# Fitting a minibinder to a DUF1018 domain-containing protein

A phenylalanine lies at the heart of this site on a DUF1018 domain-containing protein from Bacteroidales, surrounded by leucines, two glutamines and a short loop. We explored the site with a 64-residue helical minibinder. All structures and binding outcomes here were predicted from models of the complex, and none was measured.

Target sequence: MKQQVTNFGRFYSAFNKLTIHGERDDTRRQFVLQYTGGRTDSLKEITRSEYNALCVGIEALTGSHDELKRRRSIVLKLMQELDVDTTDWAQINDFCRHPRIAGQPFGKLTIDDLMALATKLRSIKRKGWQRKKDEPASATPQQHITYLINLAGNGMKS

Starting binder: PNILVMAMETYPKLKKQGLSDEEIYEKMVREAERAVEAAGGKDKRLERNAKRFLVLLKVVIYNN

Here is the predicted structure of the unmutated complex.
């Protein structure tokens, strides 16, 4: 005996987060067809088991995007705390390109790369707190970036 | 097989090969057209599955 679904709030919460370039009703029908094995294109005819699987599938699609966004936000916050100008993409990318930092532009960093970079930035922050007097007070942004890169290199020597 | 899972697995593989989002979609459109043509228009399940794959692949592309 199959239980009928009477509340579709979980589905629409996830589905409405998707960027869809095309007919949204057709896209919904294709998701329903996929999870009902071609039996129906109607949410009203979905079983509880099929509905749960459908929702998990769509949520996985939105959840992966949310994880990357969260990891990027953490790294950007750490850069701000190190006085990197995170409104300037050239500055962010030049910093991240350095082999001692990440070896590639910010936009190319995977979730794993972002997690490793966050750990490294926390290490630089600790060293910068201890060596704040070593940087001139009138440093340009480029001089400040060079200072941070040098802090990263010193951690590698131990 | 789960066609959404297939799309979610296909996209990063082709992206890793250096294809753009448009190139990935166009490649899969051509492969679907070749498969439908090879069946001589006589496999309606194949046609429906191909349409579904392309719709779901586009969703994967625009939400990744």
């Amino acid at each position: 005996m199959k239980q009928q679904v009477t509340n579709f709030g979980r589905f629409y919460s996830a589905f409405n987060k998707l960027t869809i370039h095309g007919e949204r009703d057709d896209t919904r029908r294709q998701f329903v067809l996929q999870y009902t094995g071609g039996r129906t294109d109607s949410l009203k005819e979905i079983t509880r088991s099929e509905y749960n699987a459908l929702c998990v599938g769509i949520e996985a699609l939105t959840g992966s995007h949310d994880e990357l966004k969260r990891r990027r936000s953490i790294v950007l916050k750490l850069m701000q705390e190190l006085d990197v100008d995170t409104t300037d993409w050239a500055q962010i990318n030049d910093f991240c390109r350095h082999p001692r930092i990440a070896g590639q532009p910010f936009g190319k960093l995977t979730i794993d790369d972002l997690m490793a970079l966050a750990t490294k930035l926390r290490s630089i922050k600790r060293k910068g707190w201890q060596r704040k007097k070593d940087e001139p007070a009138s440093a340009t942004p480029q001089q400040h970036i060079t200072y941070l890169i040098n802090l990263a290199g010193n951690g590698m020597k131990s | 097989p789960n066609i959404l899972v297939m799309a979610m697995e296909t996209y990063p593989k082709l992206k890793k090969q250096g294809l753009s989002d448009e190139e990935i979609y166009e490649k899969m459109v051509r492969e679907a057209e070749r498969a439908v043509e090879a069946a001589g228009g006589k496999d309606k399940r194949l046609e429906r599955n191909a349409k579904r794959f392309l719709v779901l692949l586009k969703v994967v592309i625009y939400n990744n």

In the starting model, the binder's helix 1 set Ile3, Leu4 and Met8 against target Gln34, Phe31, Gly57 and Leu61. Its helix 3 ran from a salt bridge between binder Lys51 and target Asp26 to the target loop holding Leu18, Thr19 and His21. Each variant carried one substitution and was compared with the working design, the best one up to that point.

## The patch around target Phe31 and Gln34

The prediction for R52H placed it below the starting design. Arg52, in the binder's helix 3, had packed against target Leu33 and Gln34, whereas the histidine variant could not be placed on the target with confidence. A rigid, polar ring may be a poor substitute for arginine's flexible carbon chain here.

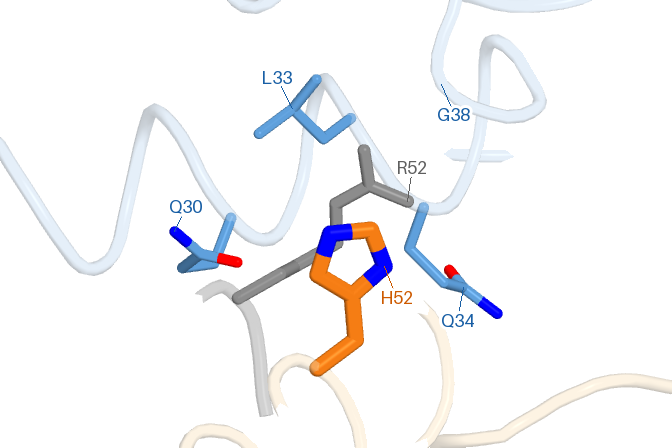
R52H near target Gln30, Leu33, Gln34 and Gly38, with the old side chain in gray, the new one in orange and target residues in blue. Throughout, dashed lines are the polar contacts of just the one model drawn; the text goes by what most predictions agree on, which may be fewer bonds.

The L4F variant showed greatly improved predicted binding and became the working design. Leu4, in binder helix 1, had touched target Phe31 and Gly57. Phenylalanine kept both contacts and reached target Leu61, which binder Asn63 now met as well. Glycine's lack of a side chain leaves room on a helix surface, and the larger ring probably filled this hydrophobic hollow more completely.

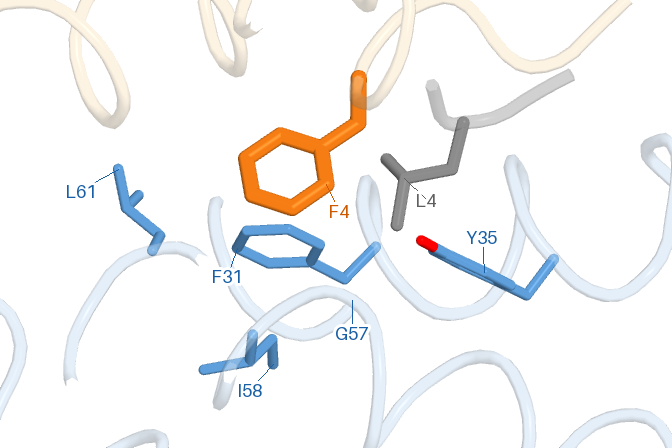
L4F with target Phe31, Tyr35, Gly57, Ile58 and Leu61.

## The rim of the interface and beyond

For predicted binding, E47L was very harmful. Glu47, in binder helix 3, had made no lasting contact with the target, yet leucine left the complex without a reliable arrangement. The contacts did not explain this, although replacing a charge with a hydrophobic group can disturb a binder's own surface.

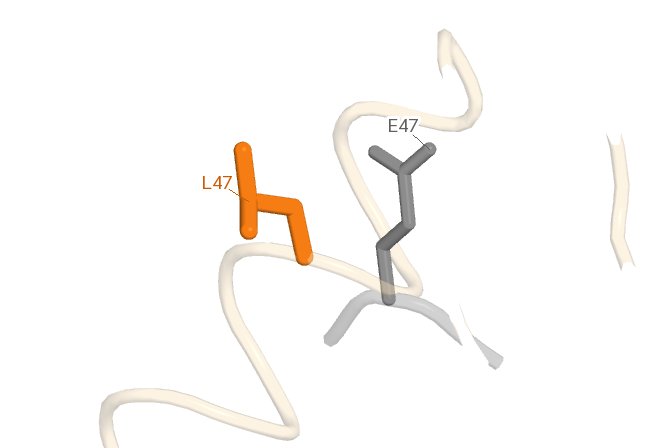
E47L, with no target residue near enough to be drawn.

In our computational screen, D21L was predicted to weaken binding sharply. Neither aspartate nor leucine at this position in binder helix 2 touched the target consistently. Nevertheless, the binder shifted: its Asn2 lost a hydrogen bond to target Tyr35, its Ile3 left Gln34, and its Phe4 left Phe31. The effect appeared to be indirect.

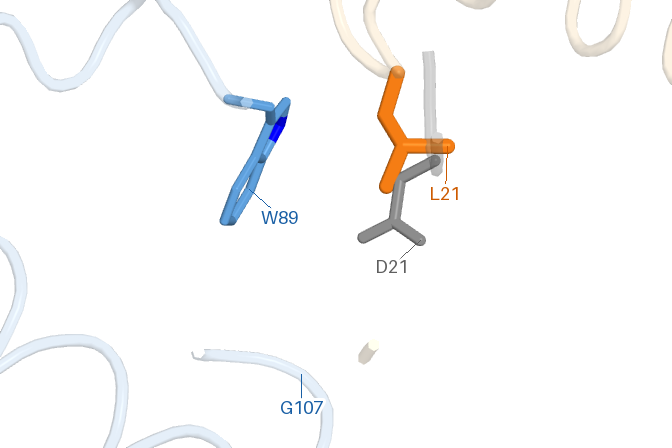
D21L with target Trp89 and Gly107.

I61E registered as a large predicted regression from the working design. Binder Ile61, in helix 3, had no steady partner on the target, but with glutamate in its place the model settled on no dependable binding position. The isoleucine may have mattered for the binder's own packing.

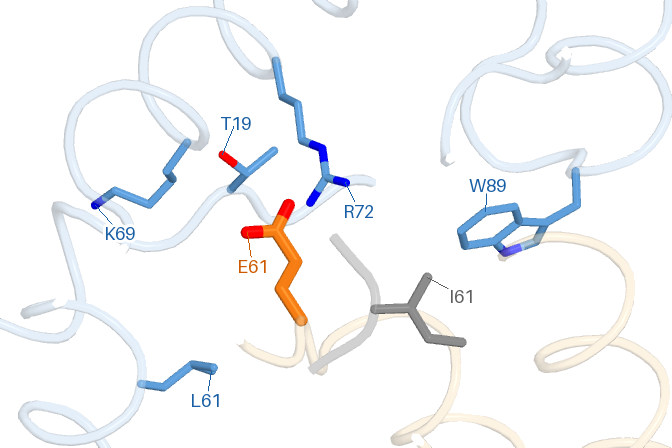
I61E, with the variant laid onto the earlier design's pose, near target Thr19, Leu61, Lys69, Arg72 and Trp89.

The computed verdict on Y62F was greatly reduced binding. Tyr62, near the end of binder helix 3, had rested on target Thr19 and His21, and the variant's placement became uncertain. Since only a hydroxyl group was removed, a wholly nonpolar side chain may be ill suited to this polar loop.

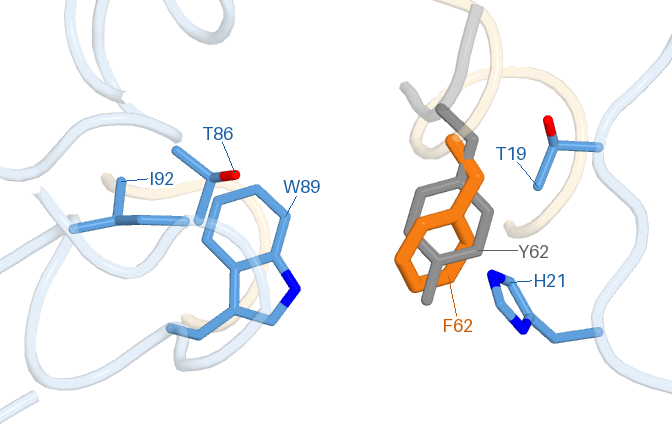
Y62F with target Thr19, His21, Thr86, Trp89 and Ile92.

Modelling put I61R far below the working design. As with glutamate, replacing binder Ile61 with arginine gave no trustworthy complex. Opposite charges fared alike at a position without steady target contacts, suggesting that the loss of the hydrophobic side chain mattered more than the sign of the charge.

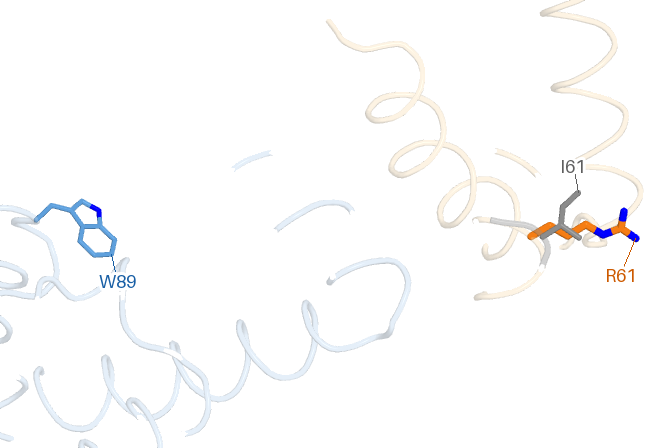
I61R with target Trp89.

## Target Gln34 and the Thr19 loop

The I3M variant showed improved predicted binding and was carried forward alongside L4F. In the working design, Ile3 of binder helix 1 had only packed against target Gln34. Methionine kept that contact and also made a backbone hydrogen bond to it, as Ile3 had in the starting model. The flexible, unbranched chain may have let the helix settle better against the glutamine. The gain came even though binder Asn2 lost its hydrogen bond to target Tyr35 and binder Leu56 drew away from Gln34.

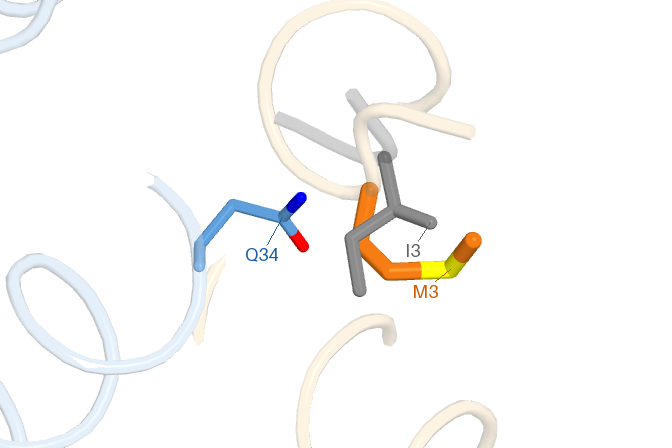
I3M with target Gln34.

R52I was beneficial for predicted binding and joined the working design. Binder Arg52 had packed on target Leu33 and Gln34 and, by this stage, hydrogen-bonded to Gln30. Isoleucine kept the packing without that bond. Elsewhere, binder Asn2 regained its bond to target Tyr35, Arg48 touched target Gly38, and Lys51 formed its salt bridge with target Asp26. A compact hydrophobic side chain seemed to seat helix 3 better.

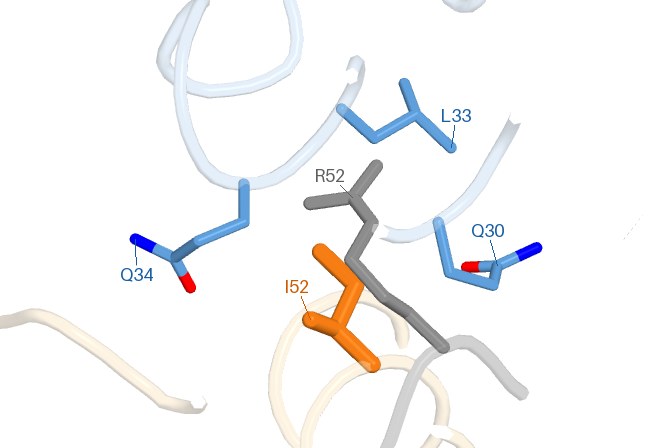
R52I with target Gln30, Leu33 and Gln34.

The screen predicted that N63V would weaken binding severely. Asn63, at the end of binder helix 3, had touched target Leu18, Thr19 and Leu61 while hydrogen-bonding to the Thr19 backbone. With valine, no convincing complex emerged. Its side chain cannot form that bond, which probably helped fasten the helix to the loop.

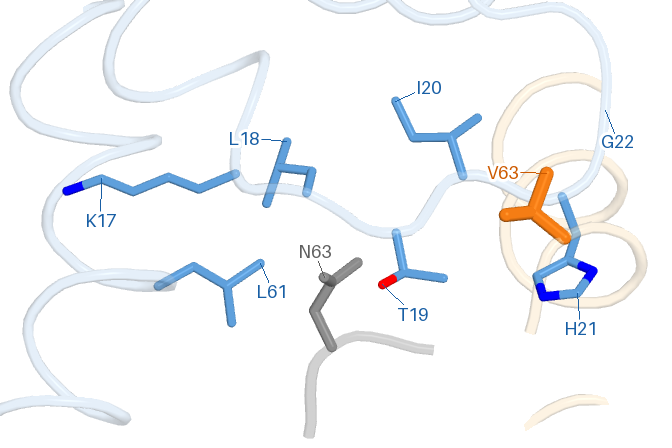
N63V, with the variant laid onto the earlier design's pose, beside target Lys17 to Gly22 and Leu61.

I52V brought no clear predicted change, and the working design kept isoleucine. The shorter valine packed on target Gln30 and Gln34 instead of Leu33 and Gln34. The three neighbouring interactions gained with R52I disappeared, while binder Asn2, Met8 and Leu56 packed on target Tyr35, Ala60 and Gln34, respectively. These exchanges apparently balanced out.

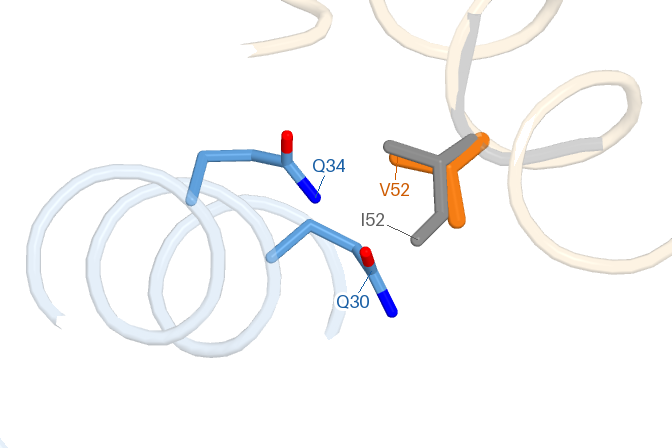
I52V, with the old binder laid onto the new pose, near target Gln30 and Gln34.

The verdict on L56I was reduced predicted binding. Both side chains at this position in binder helix 3 packed against target Phe31. Binder Phe4 gained target Gln34 and Met8 gained Ala60, but binder Asn2 lost its packing on Gln34 and Asn63 left target Leu61. Branching closer to the backbone may have nudged the binder into a poorer fit.

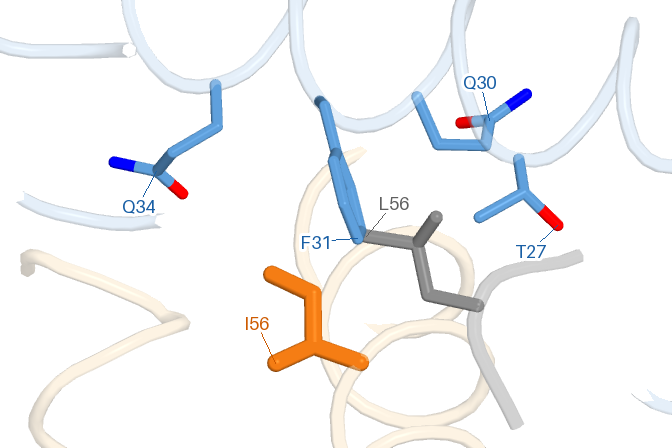
L56I with target Thr27, Gln30, Phe31 and Gln34.

The calculations placed M3T below the working design. Binder Met3 had combined a backbone hydrogen bond with packing on target Gln34, whereas threonine offered only a hydrogen bond. Binder Arg48 and Lys51 also lost contact with target Gly38 and Gln30, despite new packing by Asn2 and Leu56. Both isoleucine and methionine had covered the glutamine, and threonine was probably too short to do so.

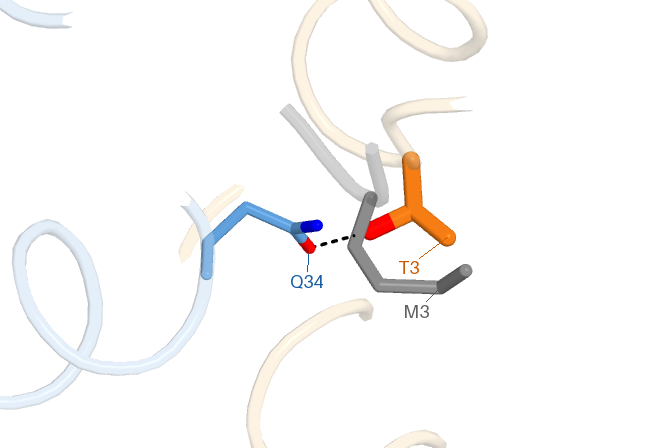
M3T, with the old binder laid onto the new pose, beside target Gln34.

## Along the target helix from Asp26 to Tyr35, and at His21

The V55H variant showed much weaker predicted binding. Val55, in binder helix 3, had nestled against target Thr27 and Gln30, and histidine left the binder with no well-defined position. The ring was perhaps too bulky and rigid for the space between the helices.

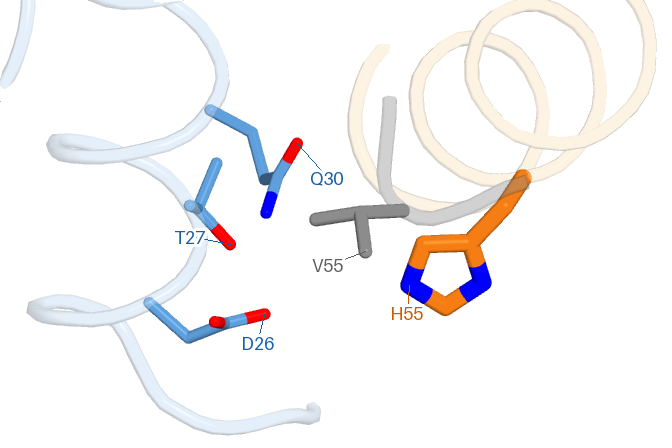
V55H with target Asp26, Thr27 and Gln30.

For predicted binding, V55E was roughly inconsequential and was not kept. Glutamate only grazed target Gln30, giving up valine's contact with Thr27. The surrounding contacts rearranged much as with I52V, including loss of the salt bridge from binder Lys51, while binder Leu56 now met target Gln30. Unlike a ring, the flexible glutamate could presumably bend out of the way.

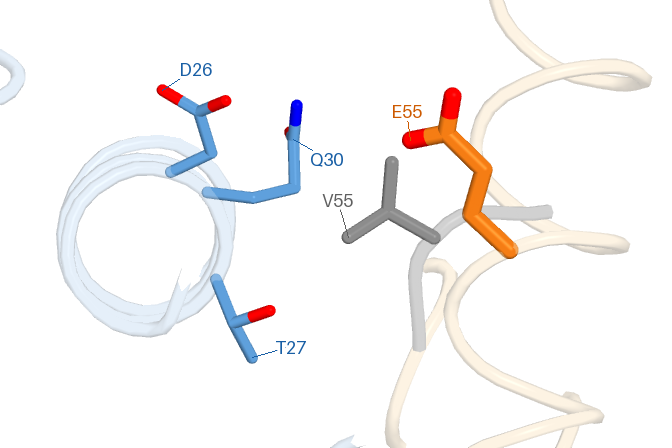
V55E with target Asp26, Thr27 and Gln30.

In the screen, I52L was predicted to weaken binding greatly. Leucine touched only target Gln30, abandoning the Leu33 and Gln34 contacts of binder Ile52. The changes elsewhere matched those of the harmless I52V, so they could hardly explain the drop. Shape was the likelier cause: isoleucine and valine both branch at the first side-chain carbon and both reached Gln34, whereas leucine branches farther out.

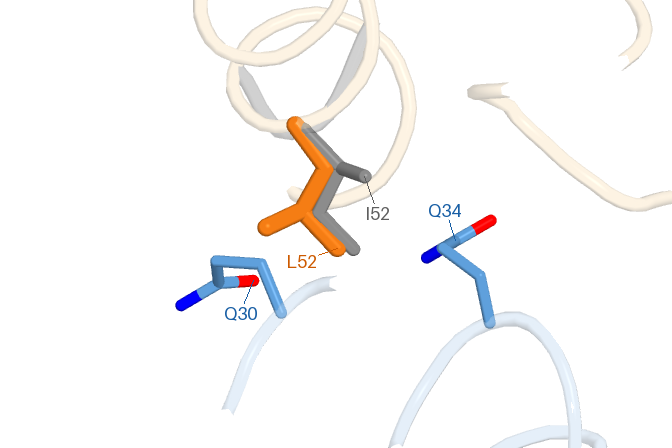
I52L, with the old binder laid onto the new pose, near target Gln30 and Gln34.

Y62D came out about level with the working design in predicted binding, so tyrosine stayed. Binder Tyr62 by now packed only on target His21, and aspartate did the same. Together with Y62F, this suggested that a polar tip mattered more here than an aromatic ring, although the contacts did not reveal why.

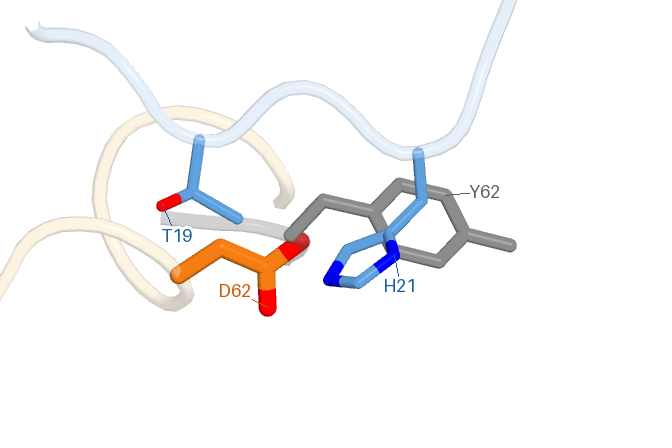
Y62D with target Thr19 and His21.

The computed verdict on V55T was essentially unchanged binding, and valine was retained. Threonine has nearly the same shape and preserved the packing on target Thr27 and Gln30. Its hydroxyl apparently cost little between these polar neighbours.

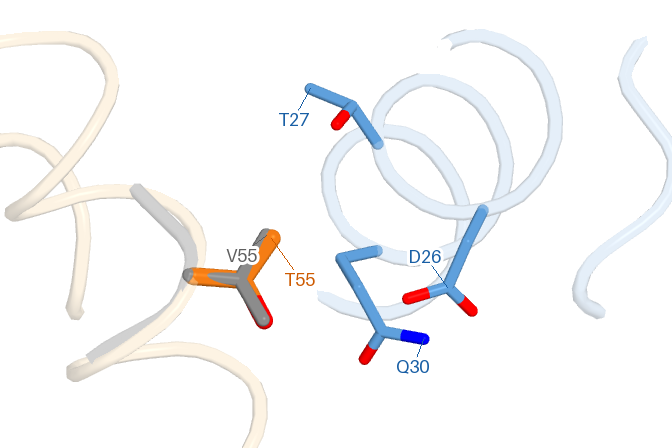
V55T with target Asp26, Thr27 and Gln30.

The prediction for N2A placed it far below the working design. Asn2, in the loop before binder helix 1, had packed on target Gln34 and hydrogen-bonded to Tyr35. Alanine yielded no credible complex. Other variants had lost the Tyr35 bond without harm, so asparagine may also have served to cap the start of the helix, a common role for it.

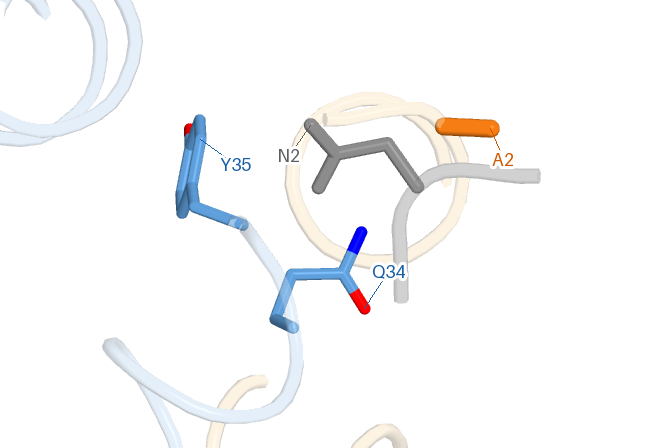
N2A with target Gln34 and Tyr35.

## The interface as a whole

The best design was I3M/L4F/R52I, with a confidently modelled interface and far better predicted binding than the starting binder.

Final binder: PNMFVMAMETYPKLKKQGLSDEEIYEKMVREAERAVEAAGGKDKRLERNAKIFLVLLKVVIYNN

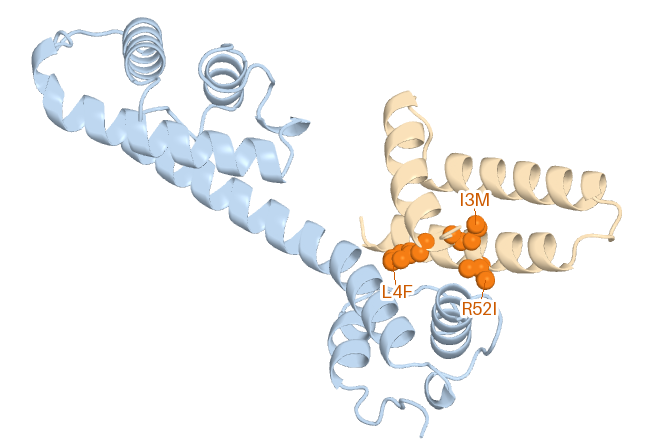
The whole final complex, with the target in pale blue, the binder in pale orange and the side chains changed by I3M/L4F/R52I as orange spheres.

The predictions favored a hydrophobic core around target Phe31. Phenylalanine at binder position 4, spanning target Phe31, Gly57 and Leu61, gave the largest gain, and leucine suited position 56 better than isoleucine. Binder Met8 and Val59 completed this core but were not varied. Around target Gln34, the models preferred a long nonpolar side chain, methionine, at binder position 3 and a beta-branched one, isoleucine or valine, at position 52.

At the edges, the predictions favored polar residues: asparagine at binder position 2, asparagine at 63 to reach the target Thr19 backbone, and tyrosine or aspartate at 62 beside target His21. Binder position 55 accepted valine, threonine or glutamate.

The models argued against histidine at binder positions 52 and 55, leucine at 52, threonine at 3, and nonpolar replacements at 2, 62 and 63. They also disfavored a charge in place of binder Ile61 and leucine in place of Asp21 or Glu47, so even residues without steady target contacts were not free to change.